Q: The target is Streptococcus ribosomal-protein-S5p-alanine acetyltransferase: MKAPLGVWAICSQDNQEMIGSIKFEKIDEIKKEAEIGYFLKKDSWSQGFMTEVVTKLCQLSFEEFGLKQLSIITHLENQASQKVALKSGFNLVRQFKGSDRYTRKMRDYLEFRYIKGEFNE

The starting binder is a nanobody: QVQLQESGGGLVQAGGSLRLSCAASGSIFSIFFMGWYRQAPGKEREQVAGIDDDDITNYADSVKGRFTISRDNDTVYLQMNSLKPEDTAVYYCAALIRPLSGSRGYHLYWGQGTQVTVSS

In silico complex, binder last:
Amino acid sequence: MKAPLGVWAICSQDNQEMIGSIKFEKIDEIKKEAEIGYFLKKDSWSQGFMTEVVTKLCQLSFEEFGLKQLSIITHLENQASQKVALKSGFNLVRQFKGSDRYTRKMRDYLEFRYIKGEFNE
Amino acid sequence: QVQLQESGGGLVQAGGSLRLSCAASGSIFSIFFMGWYRQAPGKEREQVAGIDDDDITNYADSVKGRFTISRDNDTVYLQMNSLKPEDTAVYYCAALIRPLSGSRGYHLYWGQGTQVTVSS
């Protein structure tokens, strides 16, 4: 089984230390849809920086990878991630309950979507 | 309890204008995002416009230049100009609201919708 398409490390220029990542969490190759996830180390957080990275990944996804839609799914408490989604041009579409990857308890999430065509601003 | 109430819908001739309002009420700690969505018969609900807590706005391509979203405290407005029959839909207000009741984070609330009908 192939690894997920497009896992990107974000590294420090000085020592090549990994300071965050952005990746495809899920890819539906039939519908050409993908979910993206991202983090930065706490001391590297900048909403402007991650917004730029997400925007570039959207461009690549539509122009190079042939995807038609991207989604960001984030926890209700993660306001920083929610702001990145909104500032990157994603539209808020729903709230839903899902299993937390680490605790396996049911938690509330928000789903944001960006459909190809809305990106070409 | 938090509620969203839309008003201002109705019937208007093509080329006309309407202004929608949506008031958030109840025990509200803060509002992070407010937006307008619409759903025409047989179509999926789509976001028309949004405004965040920094007053940064977004618009669907189909309404840019004709619609303007604005906010005053816990009320969001949608000024709809140069209306077209294609704008006919039920318009919904939505918001990310942190209630006073100690909820952890911002929950998505929806209004019940207001009908906008644009005749030829």

How does it sit on the target?

A: The structures are models, so every binding effect drawn from them is a prediction, not a measurement. Numbering is sequential along each chain.

Binder Phe32 rests against a target helix at Gln79, Gln82, Lys83 and Leu86, while binder Asp53 and Asp54 form salt bridges with Lys83. On the target's strands, binder Leu96 meets Leu92 and Leu110, and binder Leu108 meets Leu92 and Arg94. The nanobody's CDR3 also reaches the target loop at Leu76 and Glu77.

Q: What does Asp53Tyr do?

A: Predicted affinity falls. This CDR2 residue trades its salt bridge for packing against target Lys83 and Lys87. The pose shifts, and binder Asp54, Arg104 and His107 lose interactions, which the new packing apparently cannot offset.

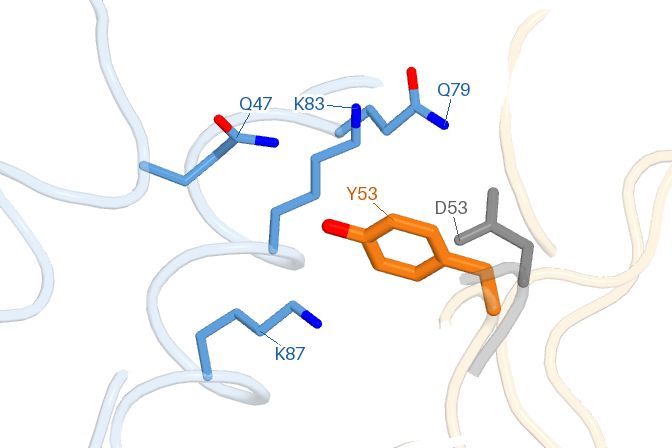
Asp53Tyr is shown near target Lys83 and Lys87, with the old side chain gray, the new one orange and target residues blue. Here and below, any dashes link polar atoms that lie close in one sampled model; the discussion ignores those that don't recur across predictions.

Q: And Asn58Ile?

A: It is expected to hurt. In CDR2, asparagine has no lasting contact, and isoleucine only grazes target Leu86, Gly89, Phe90 and Asn91. These contacts don't explain the decline.

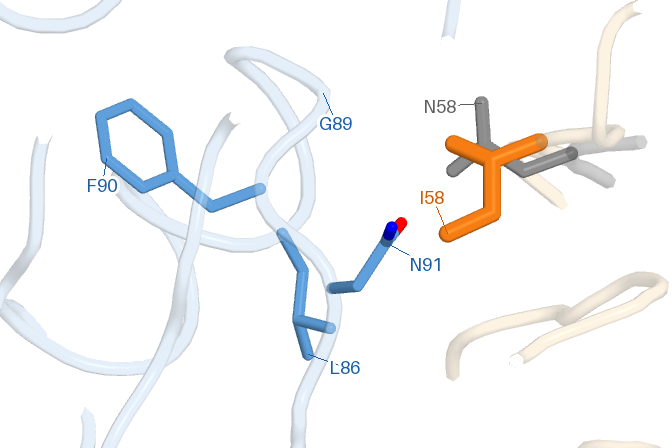
Asn58Ile appears with target Leu86, Gly89, Phe90 and Asn91.

Q: How about Asp53Glu+His107Leu?

A: The pair is computed to be strongly unfavorable, with no reliable pose. Glutamate lengthens the side chain that pairs with target Lys83. In CDR3, His107 touches target Leu76 and hydrogen-bonds to Gln95, which leucine's side chain cannot do. Either edit could be responsible.

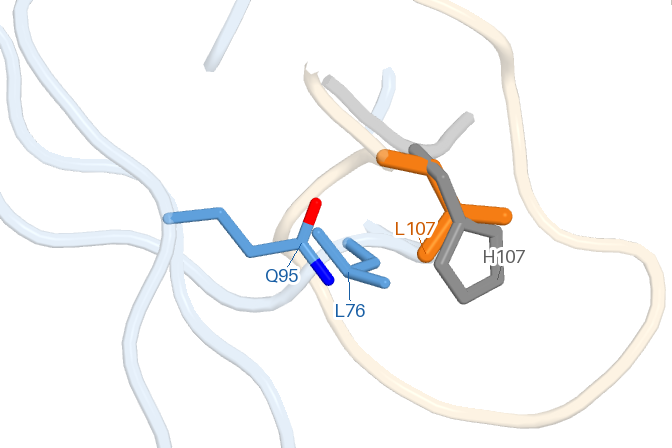
His107Leu is overlaid on the earlier pose beside target Leu76 and Gln95.

Q: What happens with Ser101Arg+Gly105Glu?

A: Predicted affinity rises, and this CDR3 variant becomes the incumbent. Position 101 has no stable contact before or after. Gly105 only brushes the target loop, whereas Glu105 packs against its Leu76, though near the like-charged Glu77. Binder Arg104 loses its packing with Glu77. The added Leu76 contact may outweigh these costs, but neither edit is tested alone.

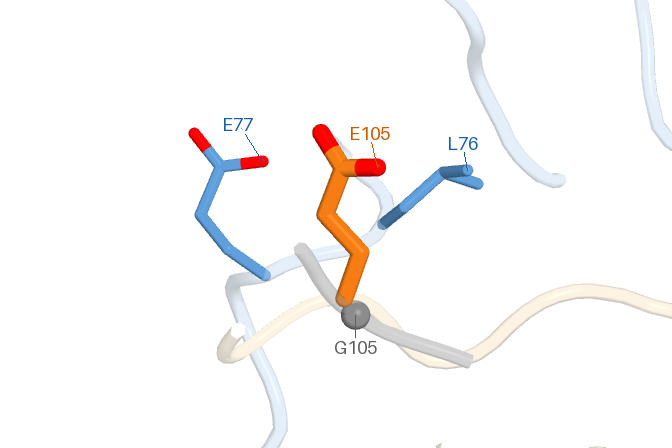
Gly105Glu is shown with target Leu76 and Glu77.

Q: What about Asn58Tyr+Leu96Lys?

A: It is predicted to impair binding severely, and the binder's placement becomes uncertain. Asn58 only skims target Asn91 and Glu121, while Leu96 in CDR3 nestles against target Leu92 and Leu110. Burying a charge there is plausibly costly, though the tyrosine may contribute.

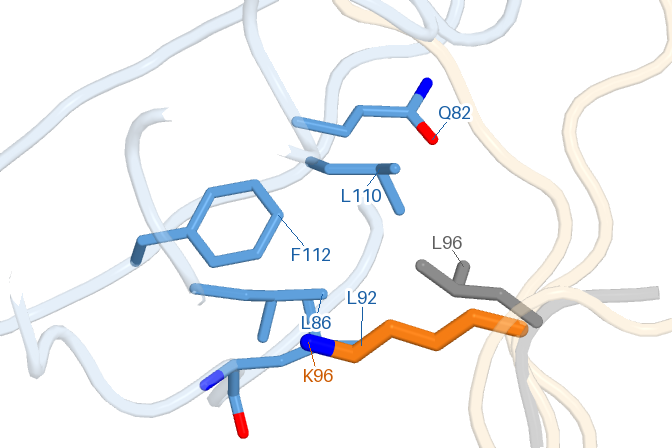
Leu96Lys is overlaid on the earlier pose near target Leu92, Leu110 and Phe112.

Q: How does Arg98Val fare?

A: Predicted affinity falls sharply. Neither residue at this CDR3 position keeps contact with the target, so the interface offers no explanation. Arginine might support the loop's shape.

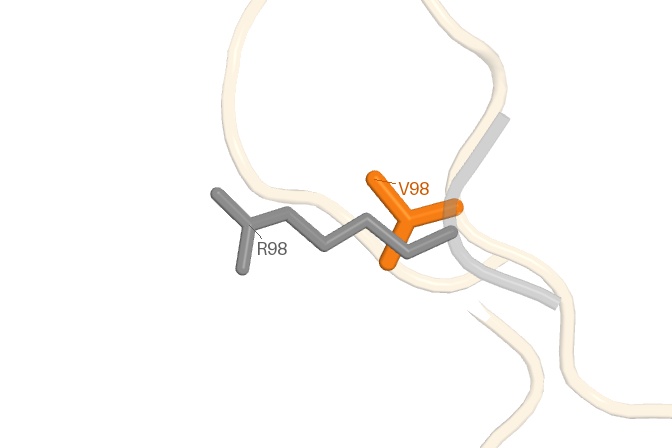
Arg98Val is shown with no target residue close enough to draw.

Q: And Asp53Phe?

A: It is expected to hurt badly. The salt bridge to target Lys83 disappears, and phenylalanine finds no steady partner. The binder shifts, separating its Phe33 from target Leu92 and its Asp54 from target Lys87. As with tyrosine, a ring seems a poor substitute for a small acid facing lysines.

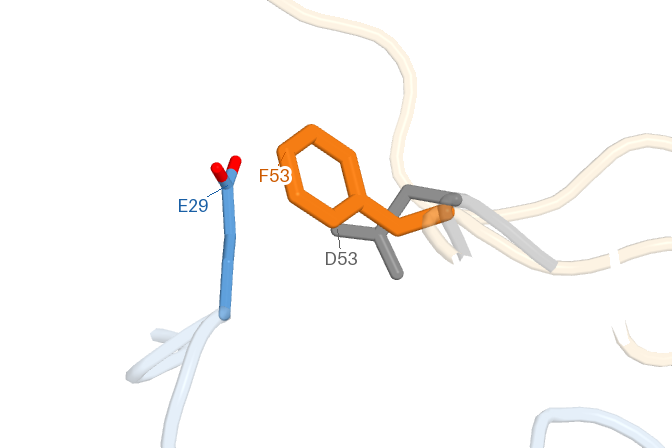
Asp53Phe appears with target Glu29, with the old binder overlaid on the new pose.

Q: What does Leu96Phe do?

A: It is computed to be highly unfavorable, leaving no dependable pose. Phenylalanine is still hydrophobic, so the fit against target Leu92 and Leu110 probably depends on size and shape too.

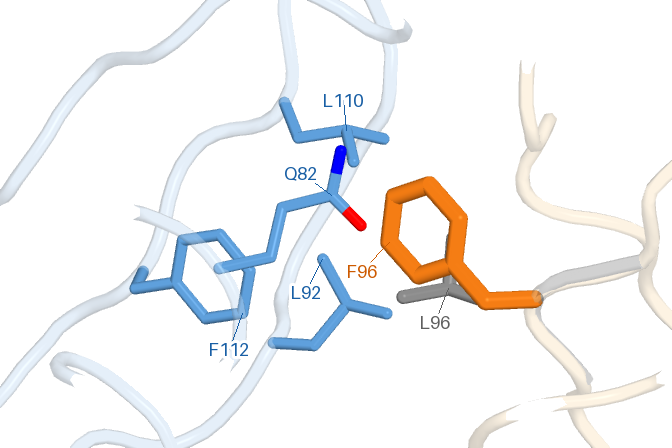
Leu96Phe is overlaid on the earlier pose near target Leu92, Leu110 and Phe112.

Q: How about Asp52Glu+Leu108Lys?

A: Predicted affinity falls steeply, and the pose is unresolved. Asp52 in CDR2 hardly reaches target Lys87. Leu108 in CDR3 lies against target Leu92 and Arg94, with a backbone hydrogen bond to Gln95. Lysine could be repelled by Arg94, but this variant cannot separate the edits.

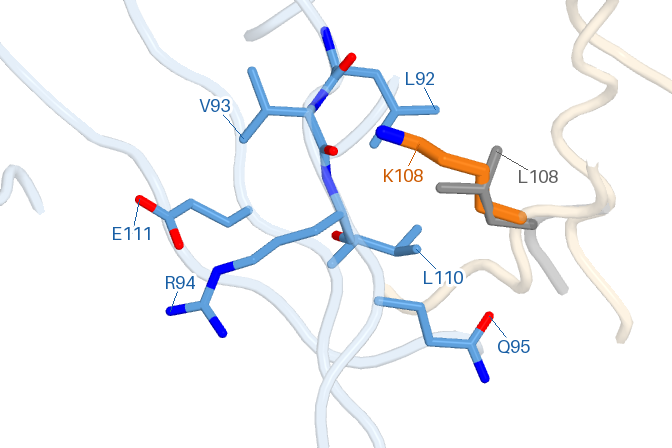
Leu108Lys is overlaid on the earlier pose beside target Leu92, Arg94 and Gln95.

Q: And Asp53Glu+Tyr106Phe?

A: Together they are predicted to impair binding greatly, with no trustworthy pose. Tyr106 in CDR3 packs against target Gln79 and shares a backbone hydrogen bond with Leu76, both of which phenylalanine could in principle keep. Suspicion falls on lengthening the acid facing target Lys83, as in the earlier Asp53Glu pair, but that edit is never isolated.

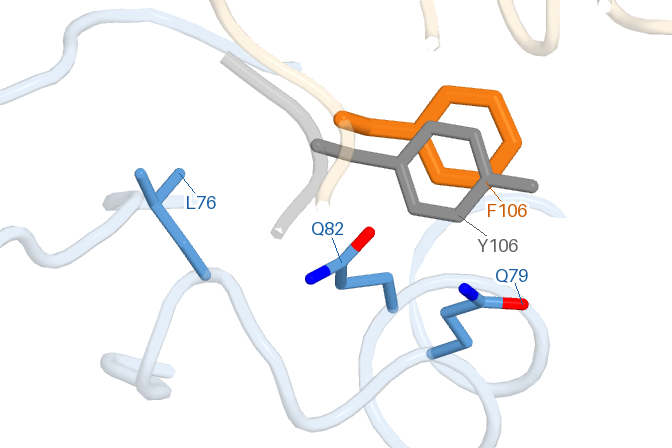
Tyr106Phe is shown with target Leu76, Gln79 and Gln82.

Q: What happens with Leu108Tyr?

A: It is expected to hurt considerably, and the binder has no clear placement. A bulky ring with a polar tip may not fit where leucine meets target Leu92 and Arg94.

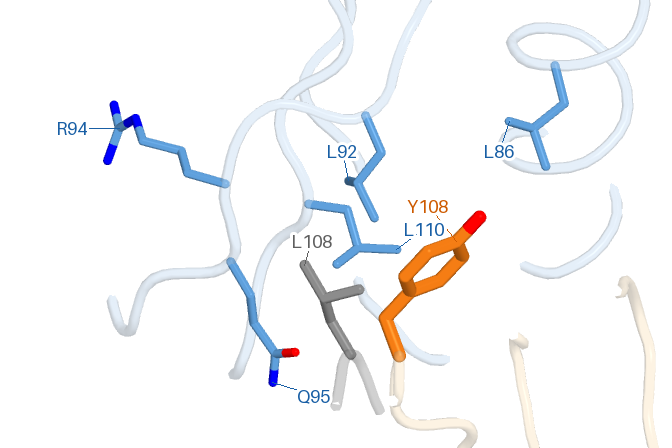
Leu108Tyr appears with target Leu92, Arg94 and Gln95.

Q: How does Phe32Gly+Arg104Ala fare?

A: This variant is computed to be very unfavorable. Glycine gives up the CDR1 ring's packing along the target helix, alanine loses arginine's faint touch on target Leu76 and Glu77, and the pose moves. The missing ring is the likelier cause, although the edits come together.

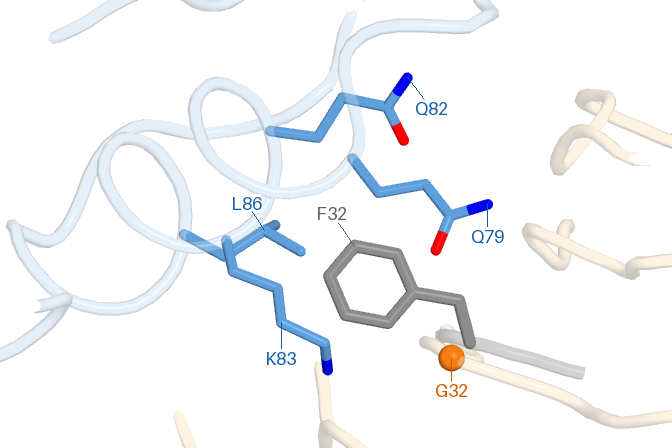
Phe32Gly is shown with target Gln79, Gln82, Lys83 and Leu86.

Q: And Phe32Met?

A: It is predicted to improve binding and joins the incumbent. Methionine covers the same target residues as phenylalanine: Gln79, Gln82, Lys83 and Leu86. Binder Arg104 gains a backbone hydrogen bond to target Gln79, and binder Glu105 gains packing with Glu77. Meanwhile, binder Phe33 leaves target Leu92, and binder Asp54 loses its bridge to Lys83. A flexible hydrophobic chain may let the neighboring loops settle better.

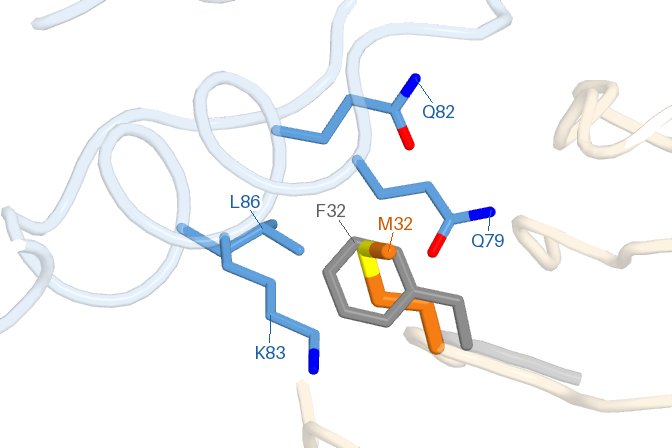
Phe32Met is shown with target Gln79, Gln82, Lys83 and Leu86.

Q: What does Leu108Lys do alone?

A: Predicted affinity falls far below the incumbent's, and no credible pose emerges. Lysine alone is enough for this, perhaps because it replaces nonpolar packing on target Leu92 with a positive charge beside Arg94.

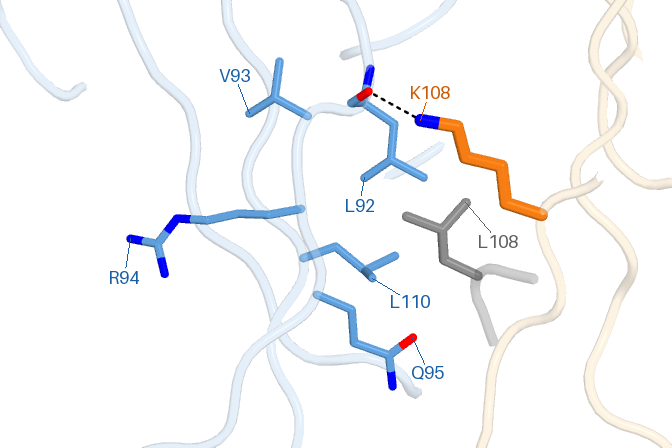
Leu108Lys is overlaid on the earlier pose near target Leu92, Arg94 and Leu110.

Q: How about Asp52Lys+Leu108Ile?

A: The pair is expected to hurt greatly, leaving the pose in doubt. The incumbent's Asp52 forms a salt bridge with target Lys87, so reversing its charge invites repulsion. Isoleucine's different branching might also disturb packing against target Leu92 and Arg94. Their separate effects are unknown.

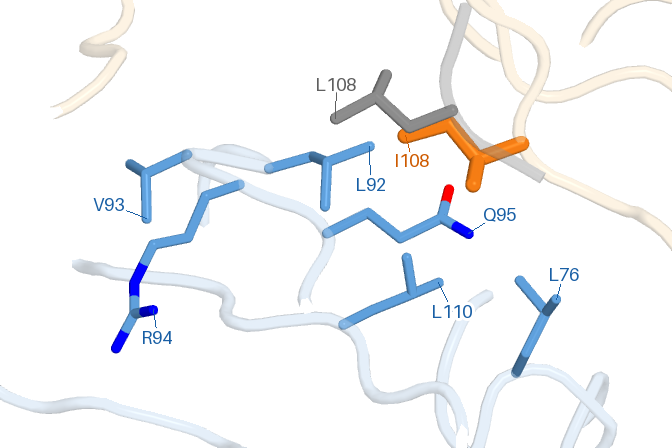
Leu108Ile is overlaid on the earlier pose beside target Leu92, Arg94 and Gln95.

Q: Which design is best overall?

A: Phe32Met+Ser101Arg+Gly105Glu, with predicted binding far better than at the start: QVQLQESGGGLVQAGGSLRLSCAASGSIFSIMFMGWYRQAPGKEREQVAGIDDDDITNYADSVKGRFTISRDNDTVYLQMNSLKPEDTAVYYCAALIRPLRGSREYHLYWGQGTQVTVSS

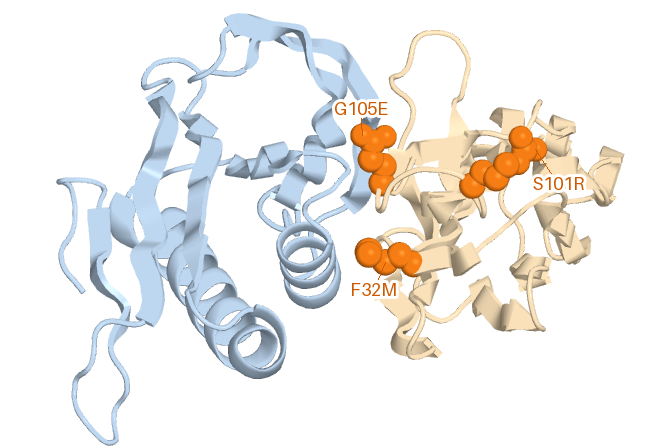
The final complex shows the target in pale blue, the binder in pale orange, and Phe32Met, Ser101Arg and Gly105Glu as orange spheres.

Q: What does this target want from a binder?

A: The predictions favor closely fitted hydrophobic side chains: methionine at binder position 32 against the target helix, and leucines at 96 and 108 around target Leu92. Hydrogen bonds surround this packing, including those from binder Tyr37, Gln47 and Tyr106 to target Leu92, Asn91 and Leu76, respectively.

They also favor aspartates in CDR2, facing the helix's lysines. Binder Asp52 and Asp54 pair with target Lys87 in the final model. Asp53 no longer shows its bridge there, yet every variant replacing it fares worse. In CDR3, they support keeping Arg98 and carrying Arg101 and Glu105 together.

They argue against aromatic rings at binder positions 53, 96 and 108, and against lysine at 108. On the weaker evidence of paired edits, they also discourage lysine at 52 or 96 and glycine at 32.